# Designing a minibinder for ribosomal protein uL11

The target is large ribosomal subunit protein uL11 from Candidatus Parvarchaeota.

Target sequence: MKVKVKLIIEGGKATPAPPLGPKITQLGLKSPEVVKKINDATKDYEGLKVPVEIEVDKQTKEYSVKVYSPPTSQLLIKAAKLEKGFGDRKESASISFDMVKEIAKQKLPNSLAKTEQGVINEILGSCVSMGLKVDGKDPREFIKKQG

Starting binder: SFTYELSARAYEFKGERWLEIRLVIRLSGRRFVYVKRGTVDRDIEEIVDYLVRELDKLVMMIYDEAGLEIPDLDEELVEEFRRRARERLEAVLR

The two are predicted to dock like this:
């Protein structure tokens, strides 16, 4: 019999404190060991909310940790803040096209599109939905036909 | 428990067929709006599988924001979501 526990954690910063530690202990697992495994698996997502699933066999106490890619909107919001900082907020938020390409590479395994250019177009579409500009321009100006 | 609304449309842009998917999730007065736009280069079942994964992530996020224990999606709910998603995609992609 396998049981799943779903959590949102900040990448690389899971702790054995409540609510995570008690949940792990209720599953019959060692909290410090599981927390370390979560942090190792999510270290590349520092500063982001990361969906995580722990699956446990209740009989054997064998377990696995599955890490889901953060939502695209979360990645874009972080990039917009890091790219420009928090200067004068009266202007529309913008990110660079280079950053769009980097996010696209990151999302390629977990995206609707199958190709890097397709994922770039997908990210640009997300920018449109959020009201986020690219290089100060309408994101649709950067969309290219896939090969 | 949460509720959701799912819609889809297809359109032409810059010589390619695009799909726009809109998923609205509501829980206890909270509302998440998910809009995904992309070129159509997967079959319908692949798109449905992708949408189930996105639903799961959004449900996790809205329950977490509400400070509530994140549920597992039950099989009947997931099967109904797949049916609705497939129906909408078939209607717009033919």
């Amino acid at each position: 019999m396998k049981v799943k526990v779903k959590l949102i954690i900040e990448g690389g910063k899971a702790t054995p404190a409540p609510p995570l530690g008690p949940k792990i202990t209720q599953l019959g697992l060692k909290s410090p060991e599981v927390v370390k495994k979560i942090n190792d698996a999510t270290k590349d997502y520092e500063g982001l909310k990361v969906p995580v699933e722990i699956e446990v066999d209740k009989q054997t106490k064998e377990y696995s940790v599955k890490v889901y890619s953060p939502p695209t909107s979360q990645l874009l919001i972080k990039a917009a803040k890091l790219e420009k900082g928090f200067g004068d907020r009266k202007e529309s938020a913008s990110i660079s096209f280079d950053m769009v390409k980097e996010i696209a590479k990151q999302k390629l395994p977990n995206s609707l599109a199958k190709t890097e250019q397709g994922v770039i177009n997908e990210i640009l579409g997300s920018c449109v939905s959020m009201g986020l500009k690219v290089d100060g321009k309408d994101p649709r100006e950067f969309i290219k036909k896939q090969g | 428990s949460f509720t959701y609304e799912l819609s889809a449309r297809a359109y032409e842009f810059k010589g390619e067929r695009w799909l726009e998917i809109r998923l609205v999730i509501r829980l206890s007065g909270r509302r998440f709006v998910y809009v995904k736009r992309g070129t159509v280069d997967r079959d319908i079942e692949e798109i449905v599988d992708y949408l189930v994964r996105e639903l799961d992530k959004l449900v996790m996020m809205i329950y977490d924001e509400a400070g509530l224990e994140i549920p597992d999606l039950d099989e009947e709910l997931v099967e109904e979501f797949r049916r609705r998603a497939r129906e909408r995609l078939e209607a717009v992609l033919r």

Every structure, gain, loss and neutral effect described here is computed rather than measured.

## Variant 1

The binder's Asp56 forms a salt bridge with target Lys6, which binder Leu73 grazes. What happens with glutamate in place of Asp56 and serine in place of Leu73?

Result: Predicted affinity holds steady, so the starting binder remains the template, the best design so far. Glu56 hydrogen-bonds to target Tyr68 and Ser73 to target Lys6, perhaps offsetting the lost bridge.

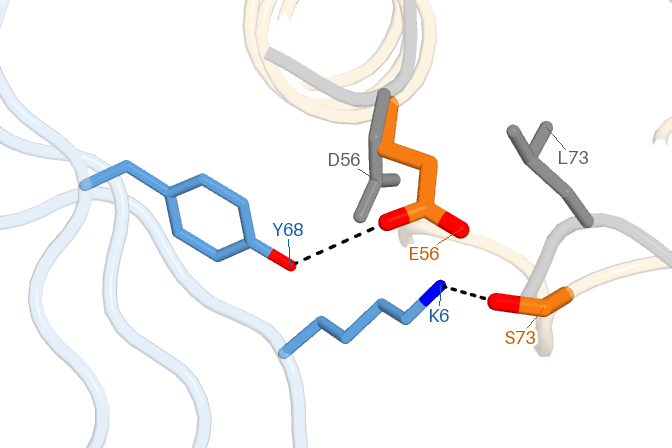
Glutamate in place of Asp56 and serine in place of Leu73 (old side chains gray, new orange), with target Lys6 and Tyr68 (blue). Throughout, dashed lines are the polar contacts of just the one model drawn; a bond that most other predictions lack is treated as absent in the text.

## Variant 2

Binder Phe13 rests against target Arg140 and Ile143, while binder Arg37 hydrogen-bonds to target Gly125 and Ser129. What follows from aspartate in place of Phe13 and isoleucine in place of Arg37?

Result: Predicted affinity falls, and the template stays. Asp13 makes no lasting contact, and Ile37 only leans on target Gly125. Losing the aromatic packing, the hydrogen bonds or both could be responsible.

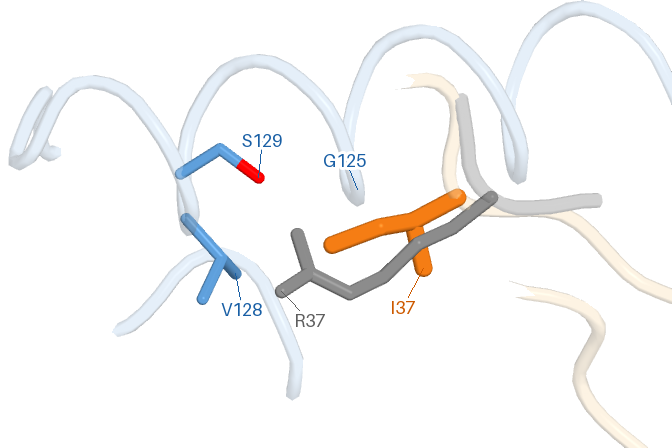
Isoleucine in place of Arg37, with target Gly125, Val128 and Ser129.

## Variant 3

Binder Arg42 hydrogen-bonds to the target backbone from Ser111 to Ala113, and binder Tyr50 covers target Ser111 and Leu112. How do valine in place of Arg42 and arginine in place of Tyr50 fare?

Result: The pair is disfavored by the calculation and dropped. Val42 still packs against this loop but hydrogen-bonds only through its backbone. Arg50 gains bonds to the backbone of target Pro109 and Ser111 but leaves Leu112. These gains apparently cannot repay the losses.

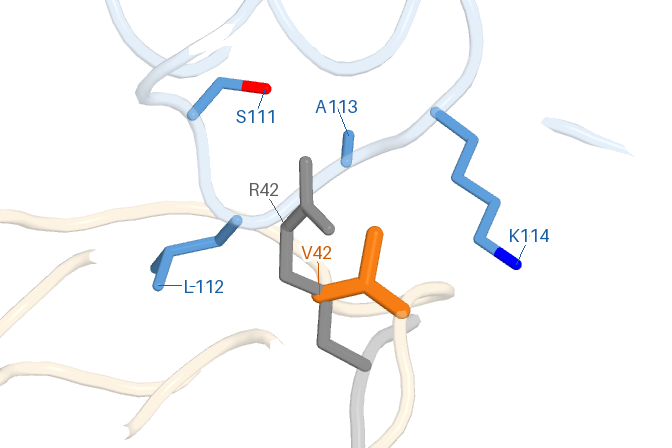
Valine in place of Arg42, with target Ser111 through Lys114.

## Variant 4

Binder Lys14 hydrogen-bonds to the backbone of target Arg140 and Ile143, while binder Leu73 skims target Lys6. What comes of glutamate in place of Lys14 and methionine in place of Leu73?

Result: This is a poorer predicted binder, so the template stands. Glu14 only brushes target Lys145, and Met73 stays peripheral. A likely cause is that glutamate cannot donate hydrogen bonds to backbone carbonyls.

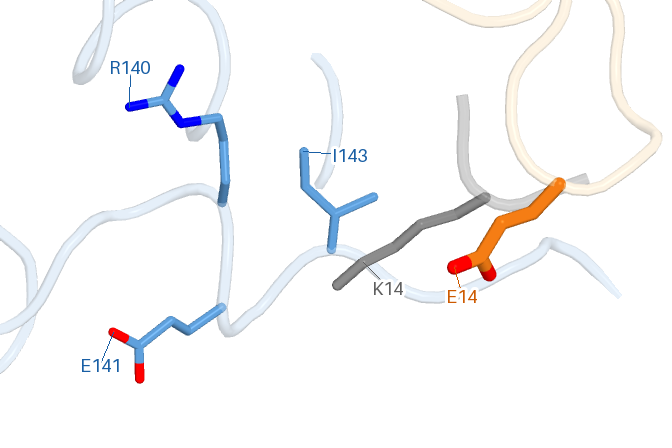
Glutamate in place of Lys14, with target Arg140, Glu141 and Ile143.

## Variant 5

Binder Trp18 lies against target Asn121 and Ile143, near the backbone held by binder Lys14. What is the effect of tyrosine in place of Lys14 and leucine in place of Trp18?

Result: Predicted affinity falls sharply, and neither swap is kept. Tyr14 touches target Arg140 without lysine's hydrogen bonds, and the smaller Leu18 finds no steady partner. Together they probably loosen the hold on the target's C-terminal region.

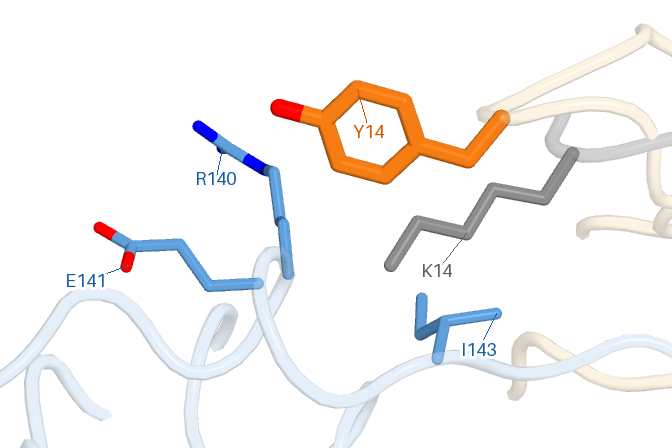
Tyrosine in place of Lys14, with target Arg140, Glu141 and Ile143.

## Variant 6

Binder Lys36 forms a salt bridge with target Glu122, and binder Ile70 packs against target Lys6 and Leu7. What does arginine in place of both Lys36 and Ile70 do?

Result: The swaps are predicted to be tolerated, leaving the template unchanged. Arg36 preserves the bridge and reaches target Leu112, while Arg70 scarcely meets target Lys6. The isoleucine's packing may be dispensable, or its loss compensated.

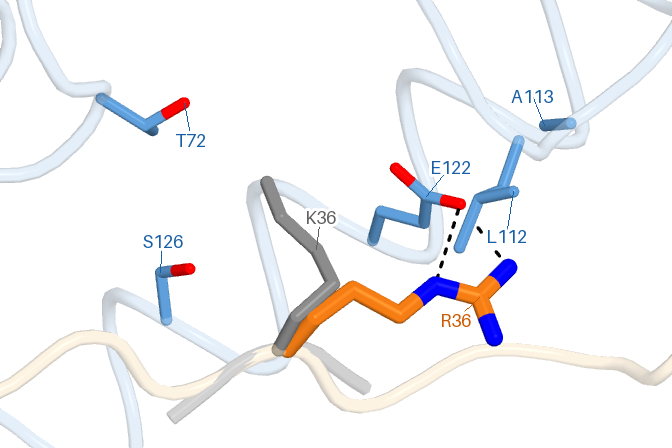
Arginine in place of Lys36, with target Leu112, Glu122 and Ser126.

## Variant 7

Neither Asp43, in a binder loop, nor Arg53, on its first helix, steadily touches the target. What happens with serine in place of Asp43 and tyrosine in place of Arg53?

Result: Predicted affinity rises, and this variant becomes the template. Tyr53 packs against target Lys66, Tyr68 and Asn110 and hydrogen-bonds to the Ser69 backbone. Binder Ser43 makes no lasting contact, so the new ring and its hydroxyl are the likelier contributors.

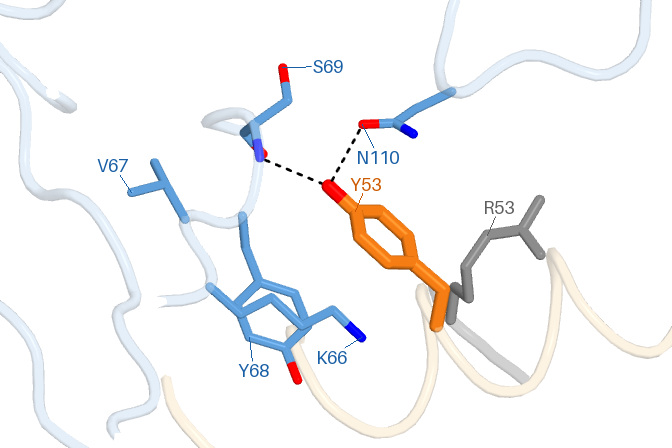
Tyrosine in place of Arg53, with target Lys66, Tyr68, Ser69 and Asn110.

## Variant 8

Binder Ile47 now only grazes target Leu112, and binder Glu69 has no steady target partner. How do valine in place of Ile47 and methionine in place of Glu69 fare?

Result: The calculation shows no clear preference, so the template stays. Val47 packs against target Leu112, while Met69 remains unengaged. Either branched side chain seems to suit position 47.

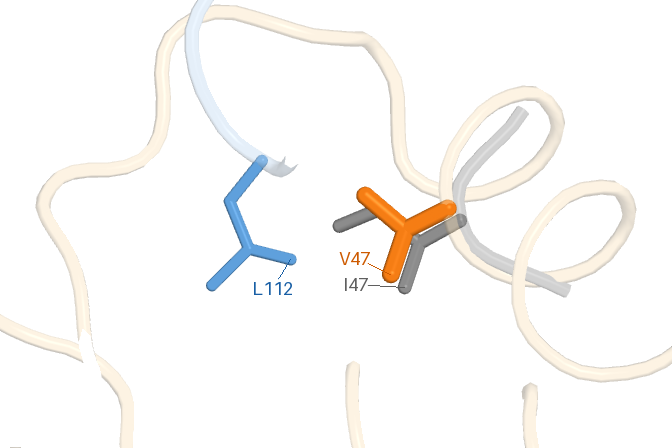
Valine in place of Ile47, with target Leu112.

## Variant 9

Binder Tyr53 spans target Tyr68 and Asn110, and binder Ile70 meets target Lys6 and Leu7. What follows from arginine in place of Tyr53 and valine in place of Ile70?

Result: The pair is predicted to destabilize the complex greatly and is discarded. Arg53 hardly reaches target Asn110, and Val70 retains only target Lys6. Since variant 6 tolerated losing Ile70, removal of the tyrosine is probably the main cause.

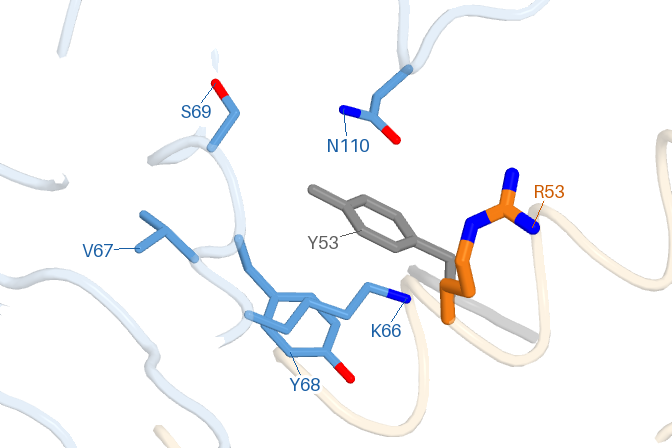
Arginine in place of Tyr53, with target Lys66, Tyr68, Ser69 and Asn110.

## Variant 10

Binder Lys57 contacts target Pro51, Tyr68 and the Ser69 backbone, close to the target's positive Lys107. Binder Asp72 brushes target Lys4 and Lys6. What does valine in place of both Lys57 and Asp72 do?

Result: The combination is predicted to be advantageous and becomes the template. Val57 nestles against target Tyr68 and Pro71, and Val72 against target Lys4 and Lys6. Nonpolar packing and relief of charge repulsion may both help.

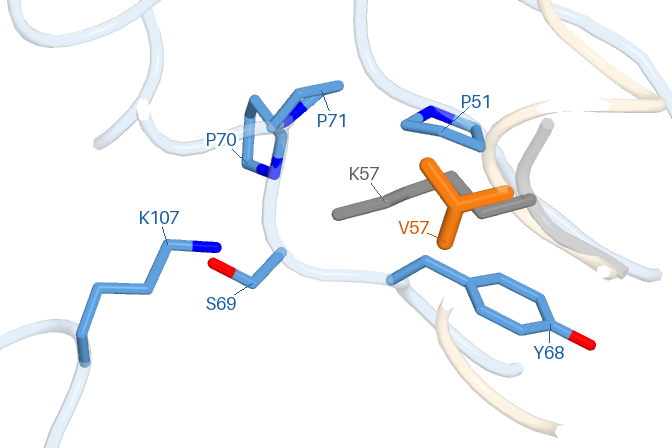
Valine in place of Lys57, with target Pro51, Tyr68, Pro71 and Lys107.

## Variant 11

Binder Arg37 hydrogen-bonds to target Gly125 and Ser129, while binder Leu73 skims target Lys6. What comes of lysine in place of Arg37 and tyrosine in place of Leu73?

Result: Predicted affinity is about the same, and the template stands. Both new side chains touch the target only lightly. The arginine's bonds thus appear dispensable, pointing toward the loss of binder Phe13 as the problem in variant 2.

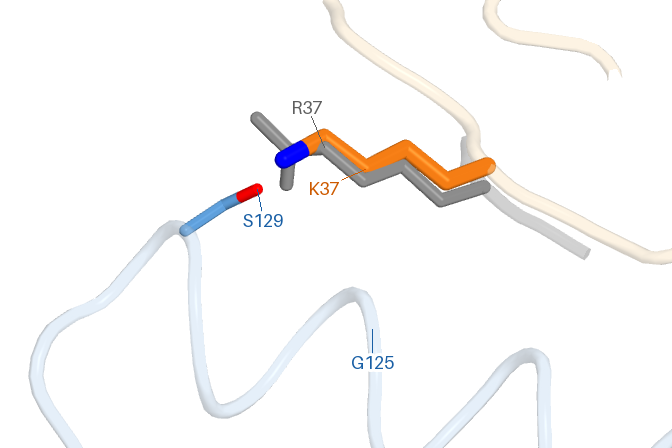
Lysine in place of Arg37, with target Gly125 and Ser129.

## Variant 12

Binder Val57 sits against target Tyr68 and Pro71, with binder Leu73 still grazing target Lys6. What is the effect of aspartate in place of Val57 and valine in place of Leu73?

Result: This much poorer predicted binder is set aside. Asp57 keeps target Tyr68 but loses Pro71. Binder Val73 stays marginal, and its neighbor Val72 loses its packing with target Lys6. Stripping water from a carboxylate on a nonpolar patch is plausibly the main cost.

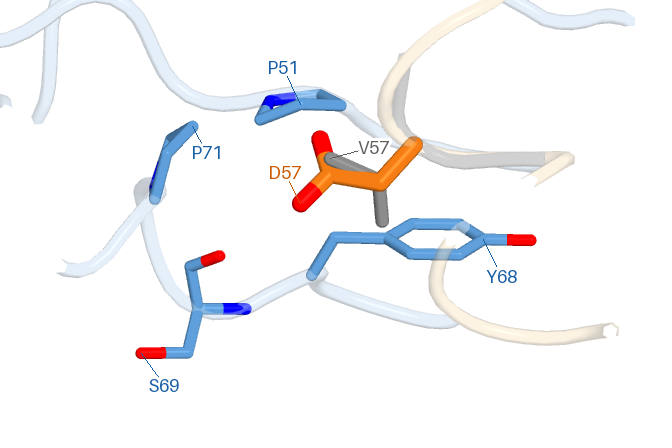
Aspartate in place of Val57, with target Pro51, Tyr68 and Pro71.

## Variant 13

Binder Tyr50 lies along target Asn110 to Leu112, and binder Met60 touches target Lys6, Pro51 and Tyr68. How do tryptophan in place of Tyr50 and isoleucine in place of Met60 fare?

Result: The pair is predicted to be tolerated but is not adopted. Both retain their partners, with Trp50 adding a hydrogen bond to the target's Asn110 backbone and Ile60 reaching target Ile8. Conserving aromatic and hydrophobic character seems sufficient.

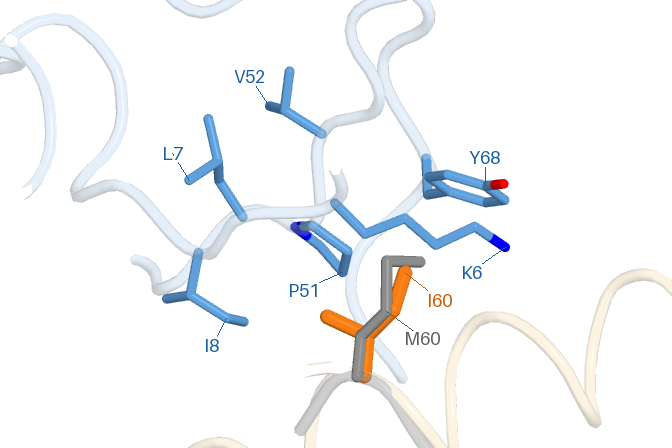
Isoleucine in place of Met60, with target Lys6, Ile8, Pro51 and Tyr68.

## Variant 14

Binder Val57 meets target Tyr68 and Pro71, while Asp64, farther along the binder's helix, touches target Ile8. What happens with histidine in place of Val57 and tyrosine in place of Asp64?

Result: The variant is strongly disfavored by the calculation, and the template stays. His57 adds target Pro51 and Pro70, and Tyr64 adds target Lys49, so the contacts do not explain the drop. The larger, more polar histidine might fit poorly.

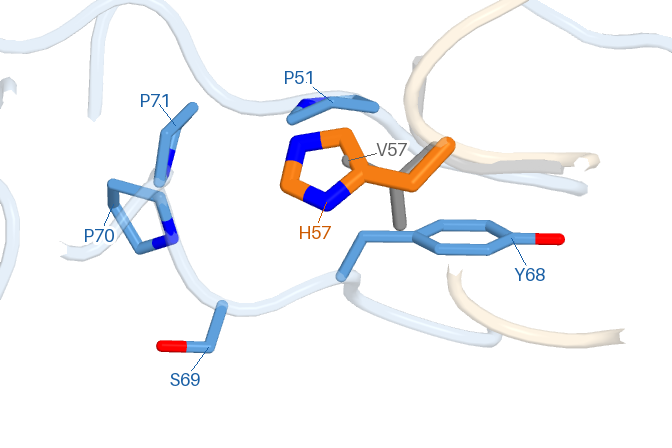
Histidine in place of Val57, with target Pro51, Tyr68, Pro70 and Pro71.

## Variant 15

Binder Lys36 pairs with target Glu122 and touches Leu112, while binder Asp41 hydrogen-bonds to the target's Lys114 backbone. What follows from histidine in place of Lys36 and serine in place of Asp41?

Result: Predicted affinity barely moves, so the template is retained. His36 keeps only target Leu112, and Ser41 has a backbone hydrogen bond with target Lys114. The salt bridge appears nonessential.

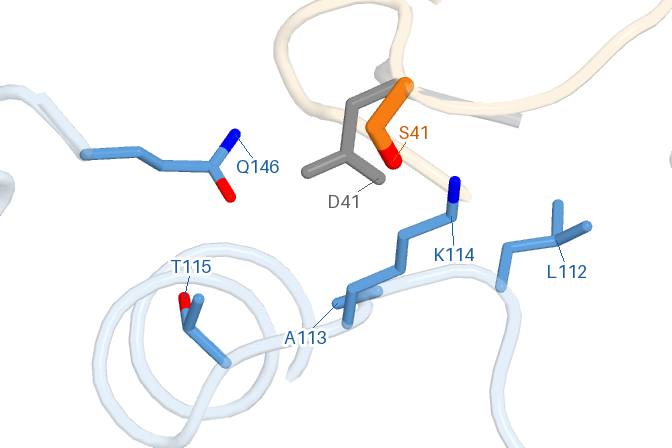
Serine in place of Asp41, with target Ala113, Lys114 and Gln146.

## Variant 16

Binder Asp64 rests on target Ile8, whereas binder Ala66 makes no steady contact. What comes of histidine in place of Asp64 and leucine in place of Ala66?

Result: The swaps are predicted to stabilize the complex and are carried forward. His64 still touches target Ile8 and Leu66 gains no partner, so contacts offer little explanation. Removing a charge beside a hydrophobic residue may help, as may better packing within the binder.

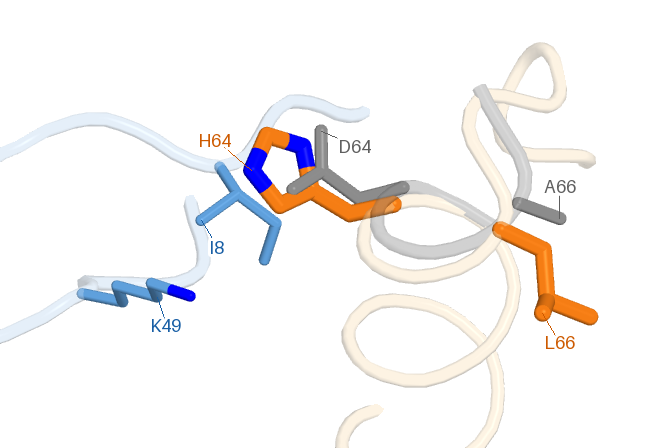
Histidine in place of Asp64 and leucine in place of Ala66, with target Ile8 and Lys49.

## What the predictions favor

Variant 16 is the best design, a far better predicted binder than the start, with a confidently modelled interface. It carries Ser43, Tyr53, Val57, His64, Leu66 and Val72.

Final binder: SFTYELSARAYEFKGERWLEIRLVIRLSGRRFVYVKRGTVDRSIEEIVDYLVYELDVLVMMIYHELGLEIPVLDEELVEEFRRRARERLEAVLR

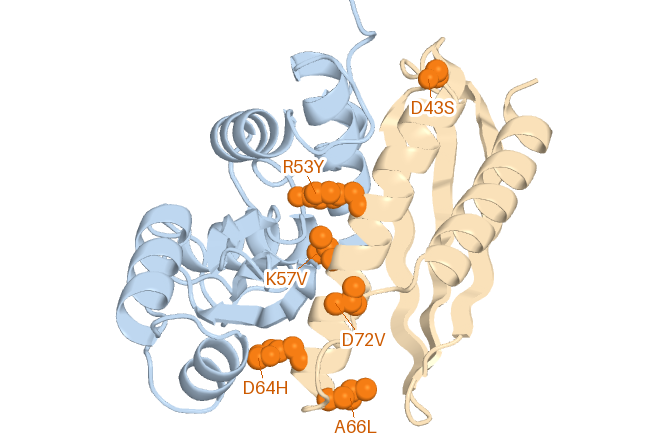
The final complex, with the target pale blue, the binder pale orange and the changed side chains as orange spheres.

Because swaps came in pairs, preferences at single positions are inferences. Along the binder's helix, the predictions favor tyrosine at 53 between target Tyr68 and Asn110, and a small nonpolar residue at 57 against target Tyr68 and Pro71. An aromatic at binder position 50, a hydrophobic residue at 60, histidine at 64 and valine at loop position 72 extend that packing.

Elsewhere, they favor keeping binder Phe13 and Trp18 against target Ile143, and binder Lys14 and Arg42 as hydrogen-bond donors to the target's backbone. Binder positions 36, 37, 41, 47 and 73 appear more forgiving. The calculations argue against losing the aromatic rings or those donors, and against aspartate or histidine at position 57.